A 64-residue two-helix minibinder against a bifunctional nuclease family protein from Actinomycetota

The binder covers a long, mostly greasy surface of the target, built from helices, strand faces and connecting loops, with acidic side chains scattered around its edges. Two binder helices lie across it: the first mainly over the strands and neighboring loops, the second over the helices and the acidic rim. Everything said here about structure and binding comes from computational prediction; nothing was measured.

Target sequence: MKPVDLVGLHVEAMSGSPVVIVREHDAPHRVVPIFVGGAEAASIAVALSGQRPPRPLTHDLMVALVAGLGAQLDRVEVTALRDGAFLAELAVSGPDGPRRLDARPSDGIALAVRVGAPLYVSEDVLDEAGTVLAEQPAEEDIDQVVADFRTHLDRLDPDALAAAIGDPPEGPGPDPSGPDEEPPERRD

Starting binder sequence: RRRLTREERRELRRILFRLRIGILYLSLLMGRFPPGSPIYRRLYRIKREGYRVFRRLEDILYRQ

Backbone model:
């Protein structure tokens, strides 16, 4: 297990998908994107903002319930990545001793932010989903990233898959819009 | 026509997950360059292609 910090909560512009970014404390400072649901993202955002909603959110009630039972959340661990889903566990200590509870990472993170519990990610998850973000990437590195991603896309053929299973073809999709829209060329 | 097997759906979910990660990293890279620069536009175009593939595969999985 490697200690990590929550360093961002973002919405991917083309998909609208919320994502939590965590980063290793120690070198190489790998980051892991953890995709979360909209409600869980909103709960995390409220906790990070310090705002107090008029009614407690579900995660606020969970914190109160844990404390009311004489227990505490000791840490949250993202333990594995299975079939595109992250698995997490809550380490909780109470009157009857320590317990580990299965949880979605989104719920674990929402609780951890509220109580200041430390976050951890397994080496296996870091190896599979982690990356080091270069601060000043060279143009040659970008060319390689684009080439590698295009090669990956060329191996995928959604139309061939749809035809093979008899699924009806879709027409052209809508153009992407929003903050990632392609800007016009500069004229100076 | 035929439905995907449980194992085929599992593999498709894994593929979709890796595409989401790739698309996100392209978005993060784009943030390192001025909008409208040649590098930014090149990243934007490949990301757009990636998202279109993602949506079509996601729709196939959803219909199962």
């Amino acid at each position: 297990m490697k200690p990590v910090d929550l360093v961002g909560l973002h919405v991917e512009a083309m998909s609208g998908s919320p994502v939590v970014i965590v980063r290793e404390h120690d070198a190489p400072h790998r980051v892991v994107p953890i995709f979360v649901g909209g409600a869980e993202a909103a709960s995390i955002a409220v906790a990070l903002s310090g705002q107090r909603p008029p009614r407690p959110l579900t995660h606020d009630l969970m914190v109160a319930l844990v404390a009311g039972l004489g227990a505490q959340l000791d840490r949250v661990e993202v333990t594995a990545l299975r079939d595109g889903a992250f698995l997490a566990e809550l380490a909780v200590s109470g009157p009857d001793g320590p317990r580990r509870l299965d949880a979605r990472p989104s719920d674990g993170i929402a609780l951890a932010v509220r109580v200041g519990a430390p976050l951890y990610v397994s080496e296996d998850v870091l190896d599979e989903a982690g990356t080091v973000l270069a601060e000043q990437p060279a143009e040659e590195d970008i060319d390689q990233v684009v080439a590698d991603f295009r090669t990956h896309l060329d191996r995928l053929d959604p139309d061939a898959l749809a035809a093979a299973i008899g699924d009806p073809p879709e027409g052209p999709g809508p153009d992407p819009s929003g903050p990632d829209e392609e800007p016009p060329e500069r004229r100076d | 026509r035929r439905r995907l097997t449980r194992e085929e759906r599992r593999e498709l979910r894994r593929i979709l997950f890796r595409l989401r990660i790739g698309i996100l990293y392209l978005s993060l890279l784009m943030g390192r360059f001025p909008p409208g620069s040649p590098i930014y536009r090149r990243l934007y175009r490949i990301k757009r292609e990636g998202y279109r593939v993602f949506r079509r595969l996601e729709d196939i999985l959803y219909r199962q």

In the starting model, the binder's F17, L24 and L29 filled apolar ground around the target's L81, F86, P33, F35, I142 and V145. On the second helix, I46, V53 and I60 met V146, F149, L153, P158 and L161. Binder arginines and lysines surrounded this core, pairing with target acids such as D83, D143, D159 and E182. This design was the first lead.

Trial 1 was R20K+I23R. Against the target, this form was predicted to perform worse than the current lead. Binder R20 had hydrogen-bonded to target S17 and touched F35; K20 kept only F35. I23 had made slight contact with E12 and F149, and R23 formed a salt bridge with E12. The new charge pair may not have repaid the cost of placing a charge near apolar F149. The starting design stayed in the lead.

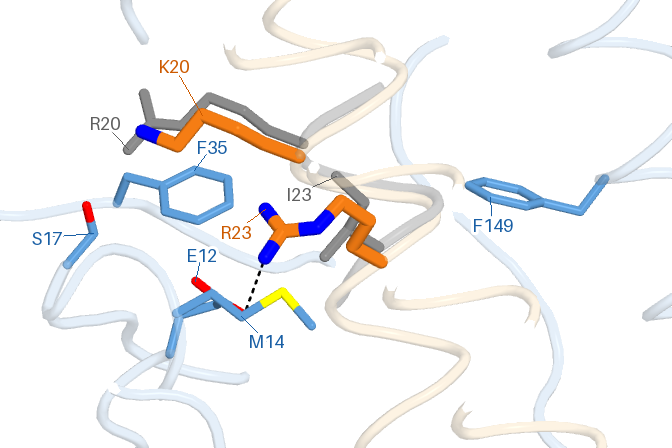
R20K and I23R near target residues E12, M14, S17, F35 and F149, with the old side chains gray, the new ones orange and the target's blue. The close-ups each come from a single predicted structure, whose polar contacts are dashed; a bond that most other predictions lack is treated as absent in the text.

Trial 2 was R1M+L29F. The variant was dropped, as it was predicted to bind the target far worse. M1 still touched G166 and reached D167, while F29 kept L29's contacts with I142 and V145 and added P137. Contact was therefore not lacking; the bulkier ring may simply have fitted poorly, though the two mutations were not separated.

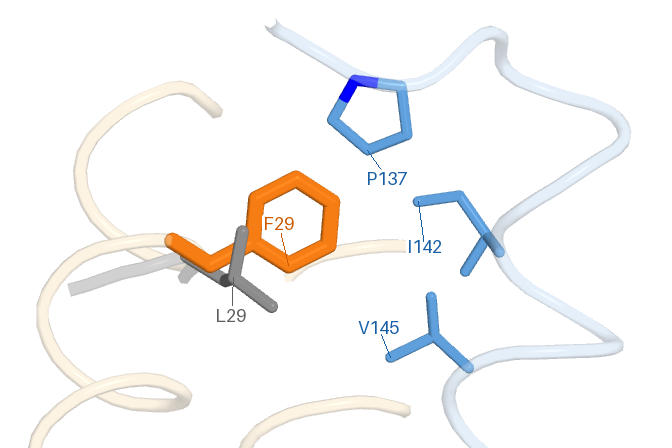
L29F beside target residues P137, I142 and V145.

Trial 3 was R41E+R45D. Regarding the target, the variant was predicted to be about as good a binder as the current lead, which was kept. Both arginines had paired with target E182, and R41 had also hydrogen-bonded to the backbone of P183. E41 and D45 made no steady contact. The listed contacts do not explain why reversing two charges beside an acidic residue cost so little.

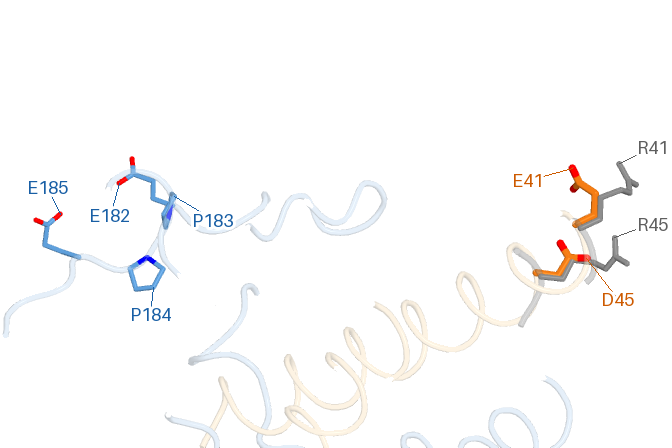
R41E and R45D near target residues E182, P183, P184 and E185.

Trial 4 was L28A+R55Y. The variant's grip on the target was predicted to loosen, and the lead did not change. L28 had only brushed L133, and A28 touched nothing steadily. Y55 gained contact with M14, where R55 had only grazed P174. The loss of apolar bulk at position 28 may have outweighed that gain, but the pair was tested together.

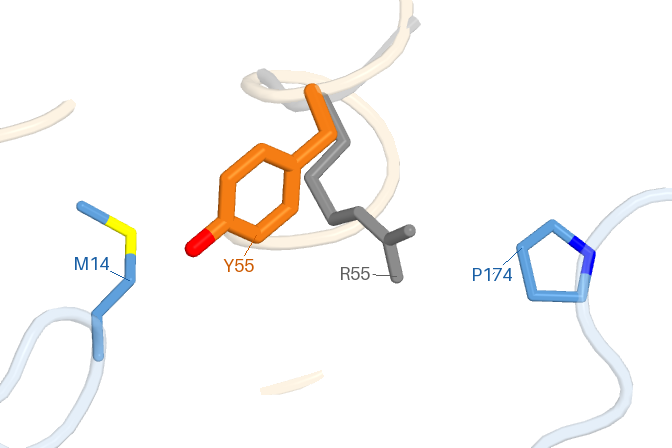
R55Y near target residues M14 and P174.

Trial 5 was R20M+I23R+R56K+L57V. Binding of the target was predicted to deteriorate greatly, so the lead stood. M20 kept F35 but lost the hydrogen bond to S17, R23 again paired with E12, and K56 preserved R56's contacts with P158 and D159. V57 only grazed P158, which L57 had covered. The smaller valine probably left apolar surface exposed, though no single mutation can be blamed.

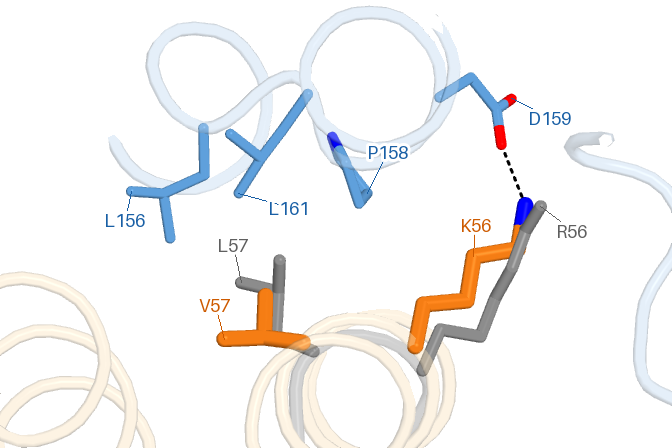
R56K and L57V near target residues L156, P158, D159 and L161.

Trial 6 was R10K+F33P. After these mutations, the binder was predicted to show rough parity in affinity with the current lead, which was retained. K10 still touched D83 but no longer formed R10's salt bridge. P33 lost F33's contacts with P137 and I142. These losses would suggest a weaker design, so the contacts do not account for the result.

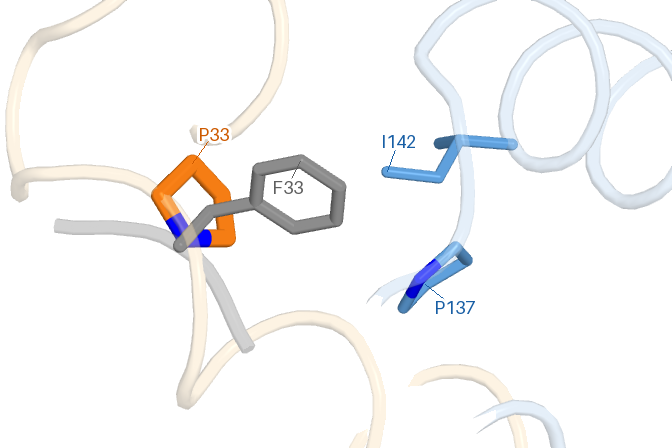
F33P near target residues P137 and I142.

Trial 7 was K47R+Y62R. Against the target, this form was predicted to perform better than the current lead, and it became the new one. R47 kept the salt bridge with D180 but gave up K47's links to E12 and M14; R20 now paired with E12 instead. Position 62 had no steady contact before or after. Extra positive charge may suit this acid-rich target even without direct contact, but the mutations were not tested apart.

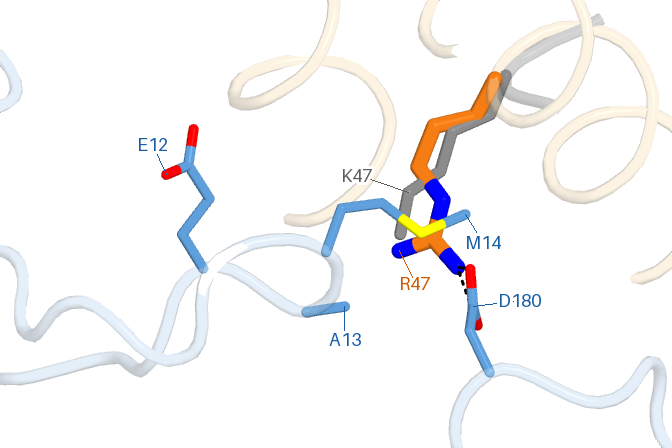
K47R near target residues E12, A13, M14 and D180.

Trial 8 was F17L+R32L, made on the K47R+Y62R lead. The variant brought no clear gain or loss in predicted binding and was not carried forward. L17 kept L81 and G84, gained F35 and lost F86. R32 had only loose contacts around L133 to P137, whereas L32 settled against P137. Leucine probably retained enough apolar bulk at position 17 to stand in for phenylalanine.

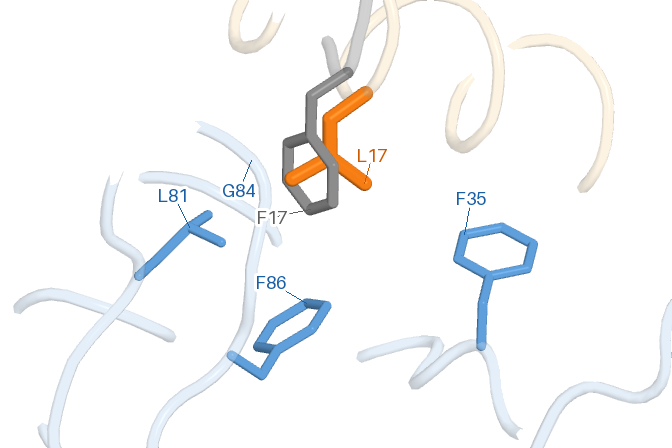
F17L near target residues F35, L81, G84 and F86.

Trial 9 was I21K+L57Y. Regarding the target, the variant was predicted to be a better binder than the current lead, and it took over. K21 kept P33 and exchanged F35 for A129. Y57 kept L156 and P158, added L161, and its side chain hydrogen-bonded to the backbone of D157. Tyrosine's combination of an aromatic ring and a polar group may suit that spot, although I21K could have contributed.

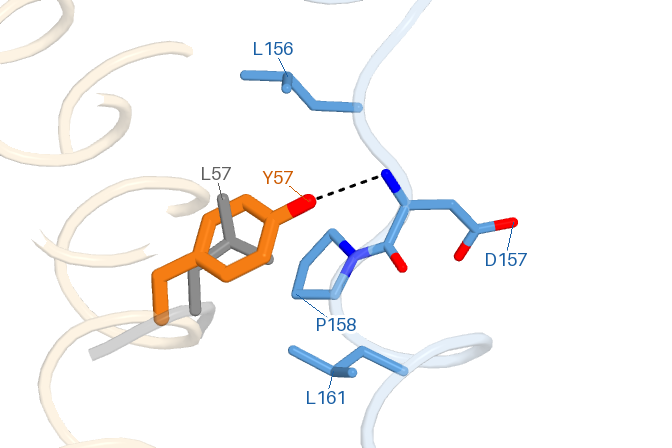
L57Y near target residues L156, D157, P158 and L161.

Trial 10 was R20Y+Y44R. The variant's grip on the target was predicted to loosen greatly, and the lead was unchanged. Y20 kept F35 but lost the hydrogen bond to S17. R44 gained a salt bridge with E182, where Y44 had only grazed M14. Removing the positive charge at position 20, close to acidic E12, may have hurt, but Y44R cannot be excluded as a cause.

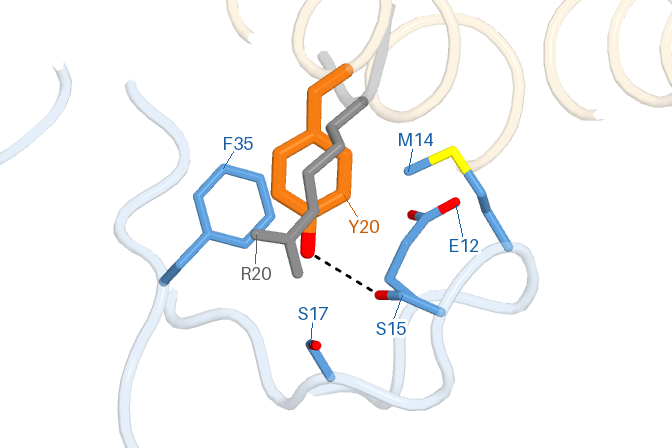
R20Y near target residues E12, M14, S15, S17 and F35.

Trial 11 was R2F+Y25F+S27H+Y57L. Binding of the target was predicted to deteriorate, so the lead remained. F2 kept both the backbone-to-backbone hydrogen bond with I165 and the contact with that residue. F25 added V31 and P33 to T131 and L133. H27, however, lost S27's hydrogen bond to E12, and L57 kept only P158. Leucine cannot replace tyrosine's side-chain hydrogen bond, which may be part of the loss.

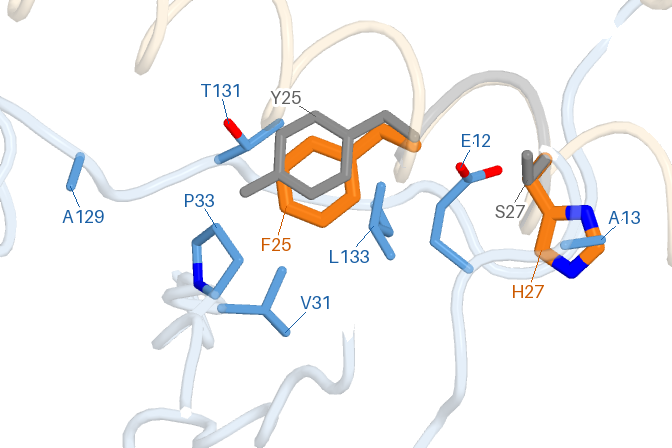
Y25F and S27H near target residues E12, A13, V31, P33, A129, T131 and L133.

Trial 12 was R20K+I23M. After these mutations, the binder was predicted to show about the same affinity as the current lead, which was kept. K20 lost the hydrogen bond to S17 but touched S15 and F35. M23 kept I23's contact with E12 and added M14. Methionine, like isoleucine, is uncharged and apolar, which may be why it was tolerated here.

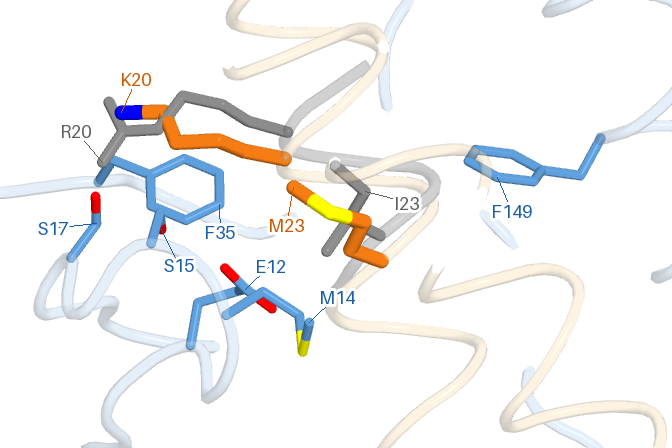
R20K and I23M near target residues E12, M14, S15, S17, F35 and F149.

Trial 13 was Y25I+R32L+P38R+F54Y. Against the target, this form was predicted to perform better than the current lead, and it replaced it. I25 kept Y25's contacts with T131 and L133. L32 exchanged R32's hydrogen bonds to the backbone of A134 and E135 for contact with P137. R38 formed a new salt bridge with E139, while position 54 stayed without steady contact. The opposite charges at R38 and E139 offer a plausible reason, but the gain belongs to the group.

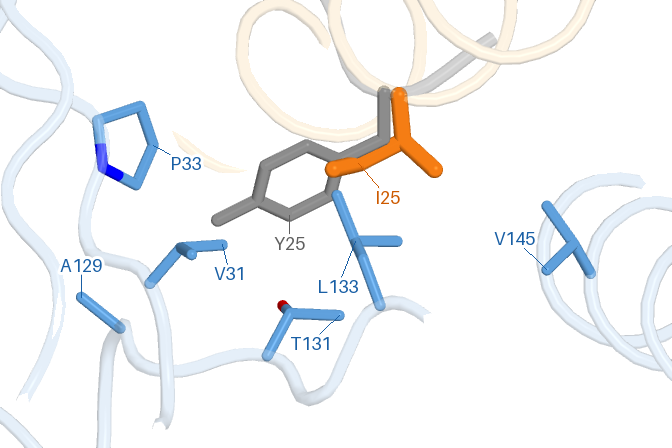
Y25I near target residues V31, P33, A129, T131, L133 and V145.

Trial 14 was F17I+L26A. The variant was dropped, with predicted binding far worse. F17 had touched F35, L81, G84, F86 and A129; I17 held only G84. L26 had covered F149, and A26 reached nothing steadily. Apolar target surface was probably left uncovered at both sites, and the trial does not show which mattered more.

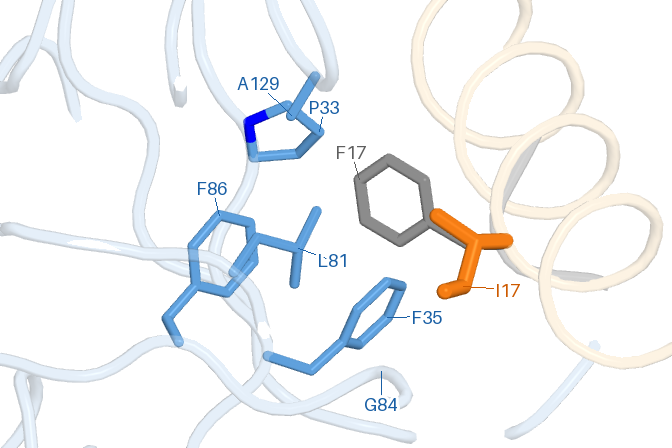
F17I near target residues P33, F35, L81, G84, F86 and A129.

Trial 15 was I46V+R47L. Regarding the target, the variant was predicted to be a worse binder than the current lead, which held its place. V46 kept contact with V146, F149 and R150, and L47 still touched M14. The direct contacts were nearly unchanged, so the loss of positive charge at position 47, near target acids, is a possible but unproven reason.

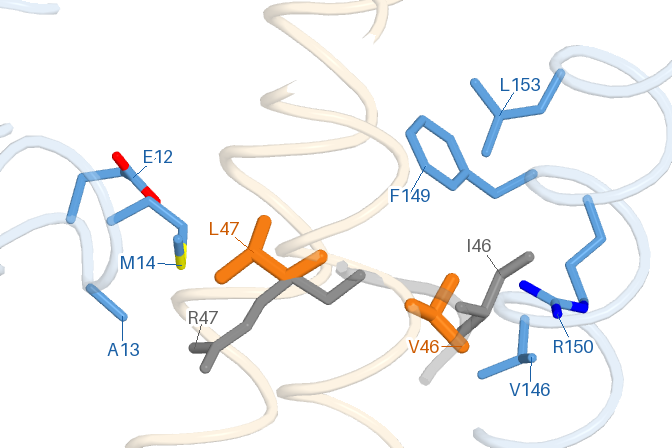
I46V and R47L near target residues E12, A13, M14, V146, F149, R150 and L153.

Trial 16 was F17A+K21Q+R55W+I60V. The variant's grip on the target was predicted to loosen greatly, and the lead stayed. A17 kept only G84. Q21 hydrogen-bonded to the backbone of P33 but lost K21's bonds to T131 and the backbone of A129. W55 gained M14, P174 and P176, while V60 kept L161 and lost P158 and A162. Lost apolar bulk at positions 17 and 60 may have outweighed the tryptophan's new contacts.

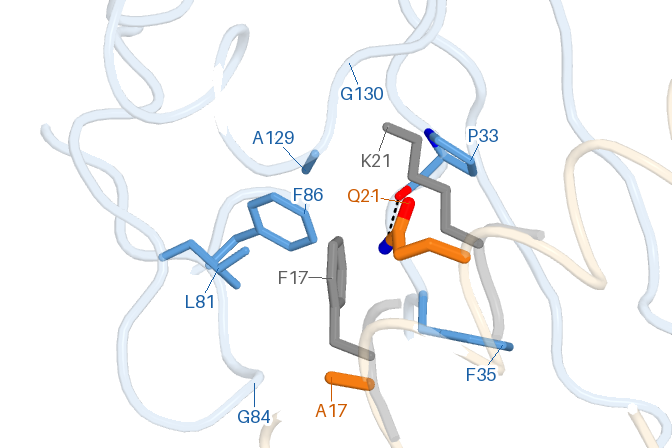
K21Q and F17A near target residues P33, F35, L81, G84, F86, A129 and G130.

Trial 17 was R20M+E49Y. Binding of the target was predicted to deteriorate, and the lead was kept. M20 touched E12 and F35 but lost the hydrogen bond to S17. Y49 gained L153 and P179 but gave up E49's salt bridge with R150. An uncharged tyrosine cannot replace that charge pair, which may have contributed.

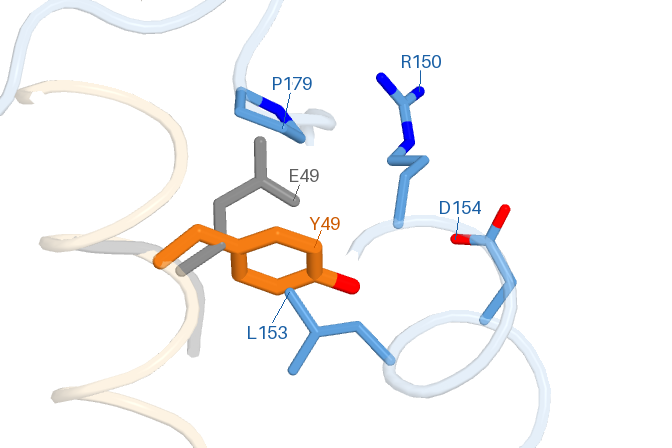
E49Y near target residues R150, L153, D154 and P179.

Trial 18 was R2M+R48A. After these mutations, the binder was predicted to show near parity in affinity with the current lead, which was not replaced. M2 kept the backbone-to-backbone hydrogen bond and the contact with I165. A48 lost R48's salt bridge with E182 and only grazed M14. The shared backbone bond may explain why position 2 accepted the change.

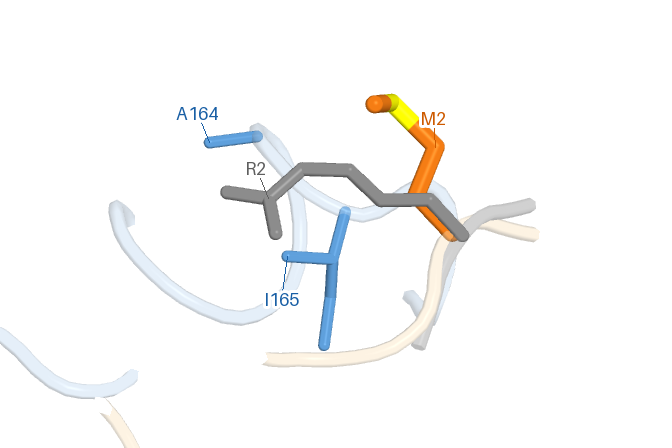
R2M near target residues A164 and I165.

The overall best was the lead from trial 13, carrying K47R, Y62R, I21K, L57Y, Y25I, R32L, P38R and F54Y. It was predicted to bind far better than the starting design, with a confidently modelled interface.

Final binder sequence: RRRLTREERRELRRILFRLRKGILILSLLMGLFPPGSRIYRRLYRIRREGYRVYRRYEDILRRQ

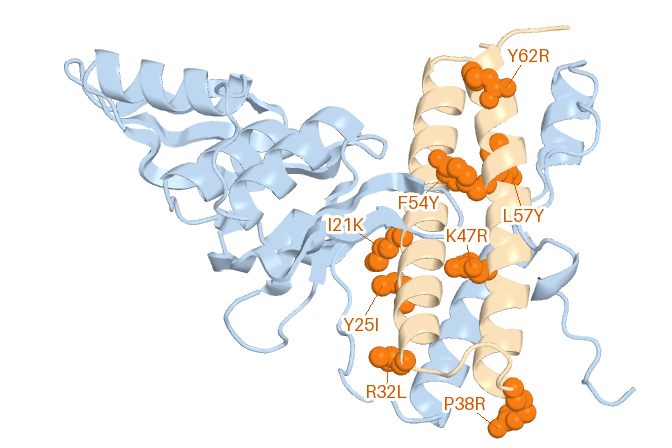
The whole final complex, with the target pale blue, the binder pale orange and the side chains that differ from the start shown as orange spheres.

The predictions favor a binder that keeps this target's apolar surface covered. Position 17 wants a large apolar side chain: phenylalanine stayed in the lead and leucine held level, while isoleucine and alanine appeared only in much weaker combinations. Position 57 favors tyrosine, which arrived with a gain; leucine and valine there accompanied losses. Position 23 should stay apolar, since methionine was tolerated but arginine came with losses twice, despite pairing with E12. Position 29 is best left as leucine.

Around that core, positive charge is favored near the target's acids. Arginine at 20 was never improved upon: lysine held level once, while methionine and tyrosine came only with losses. Arginine at 47 and 38 arrived in improved designs, and E49 is worth keeping opposite R150. Not every charge matters equally, as changes at 41, 45 and 48 were tolerated. Most mutations were tested in groups, so these preferences are best treated as leads for single-mutation tests.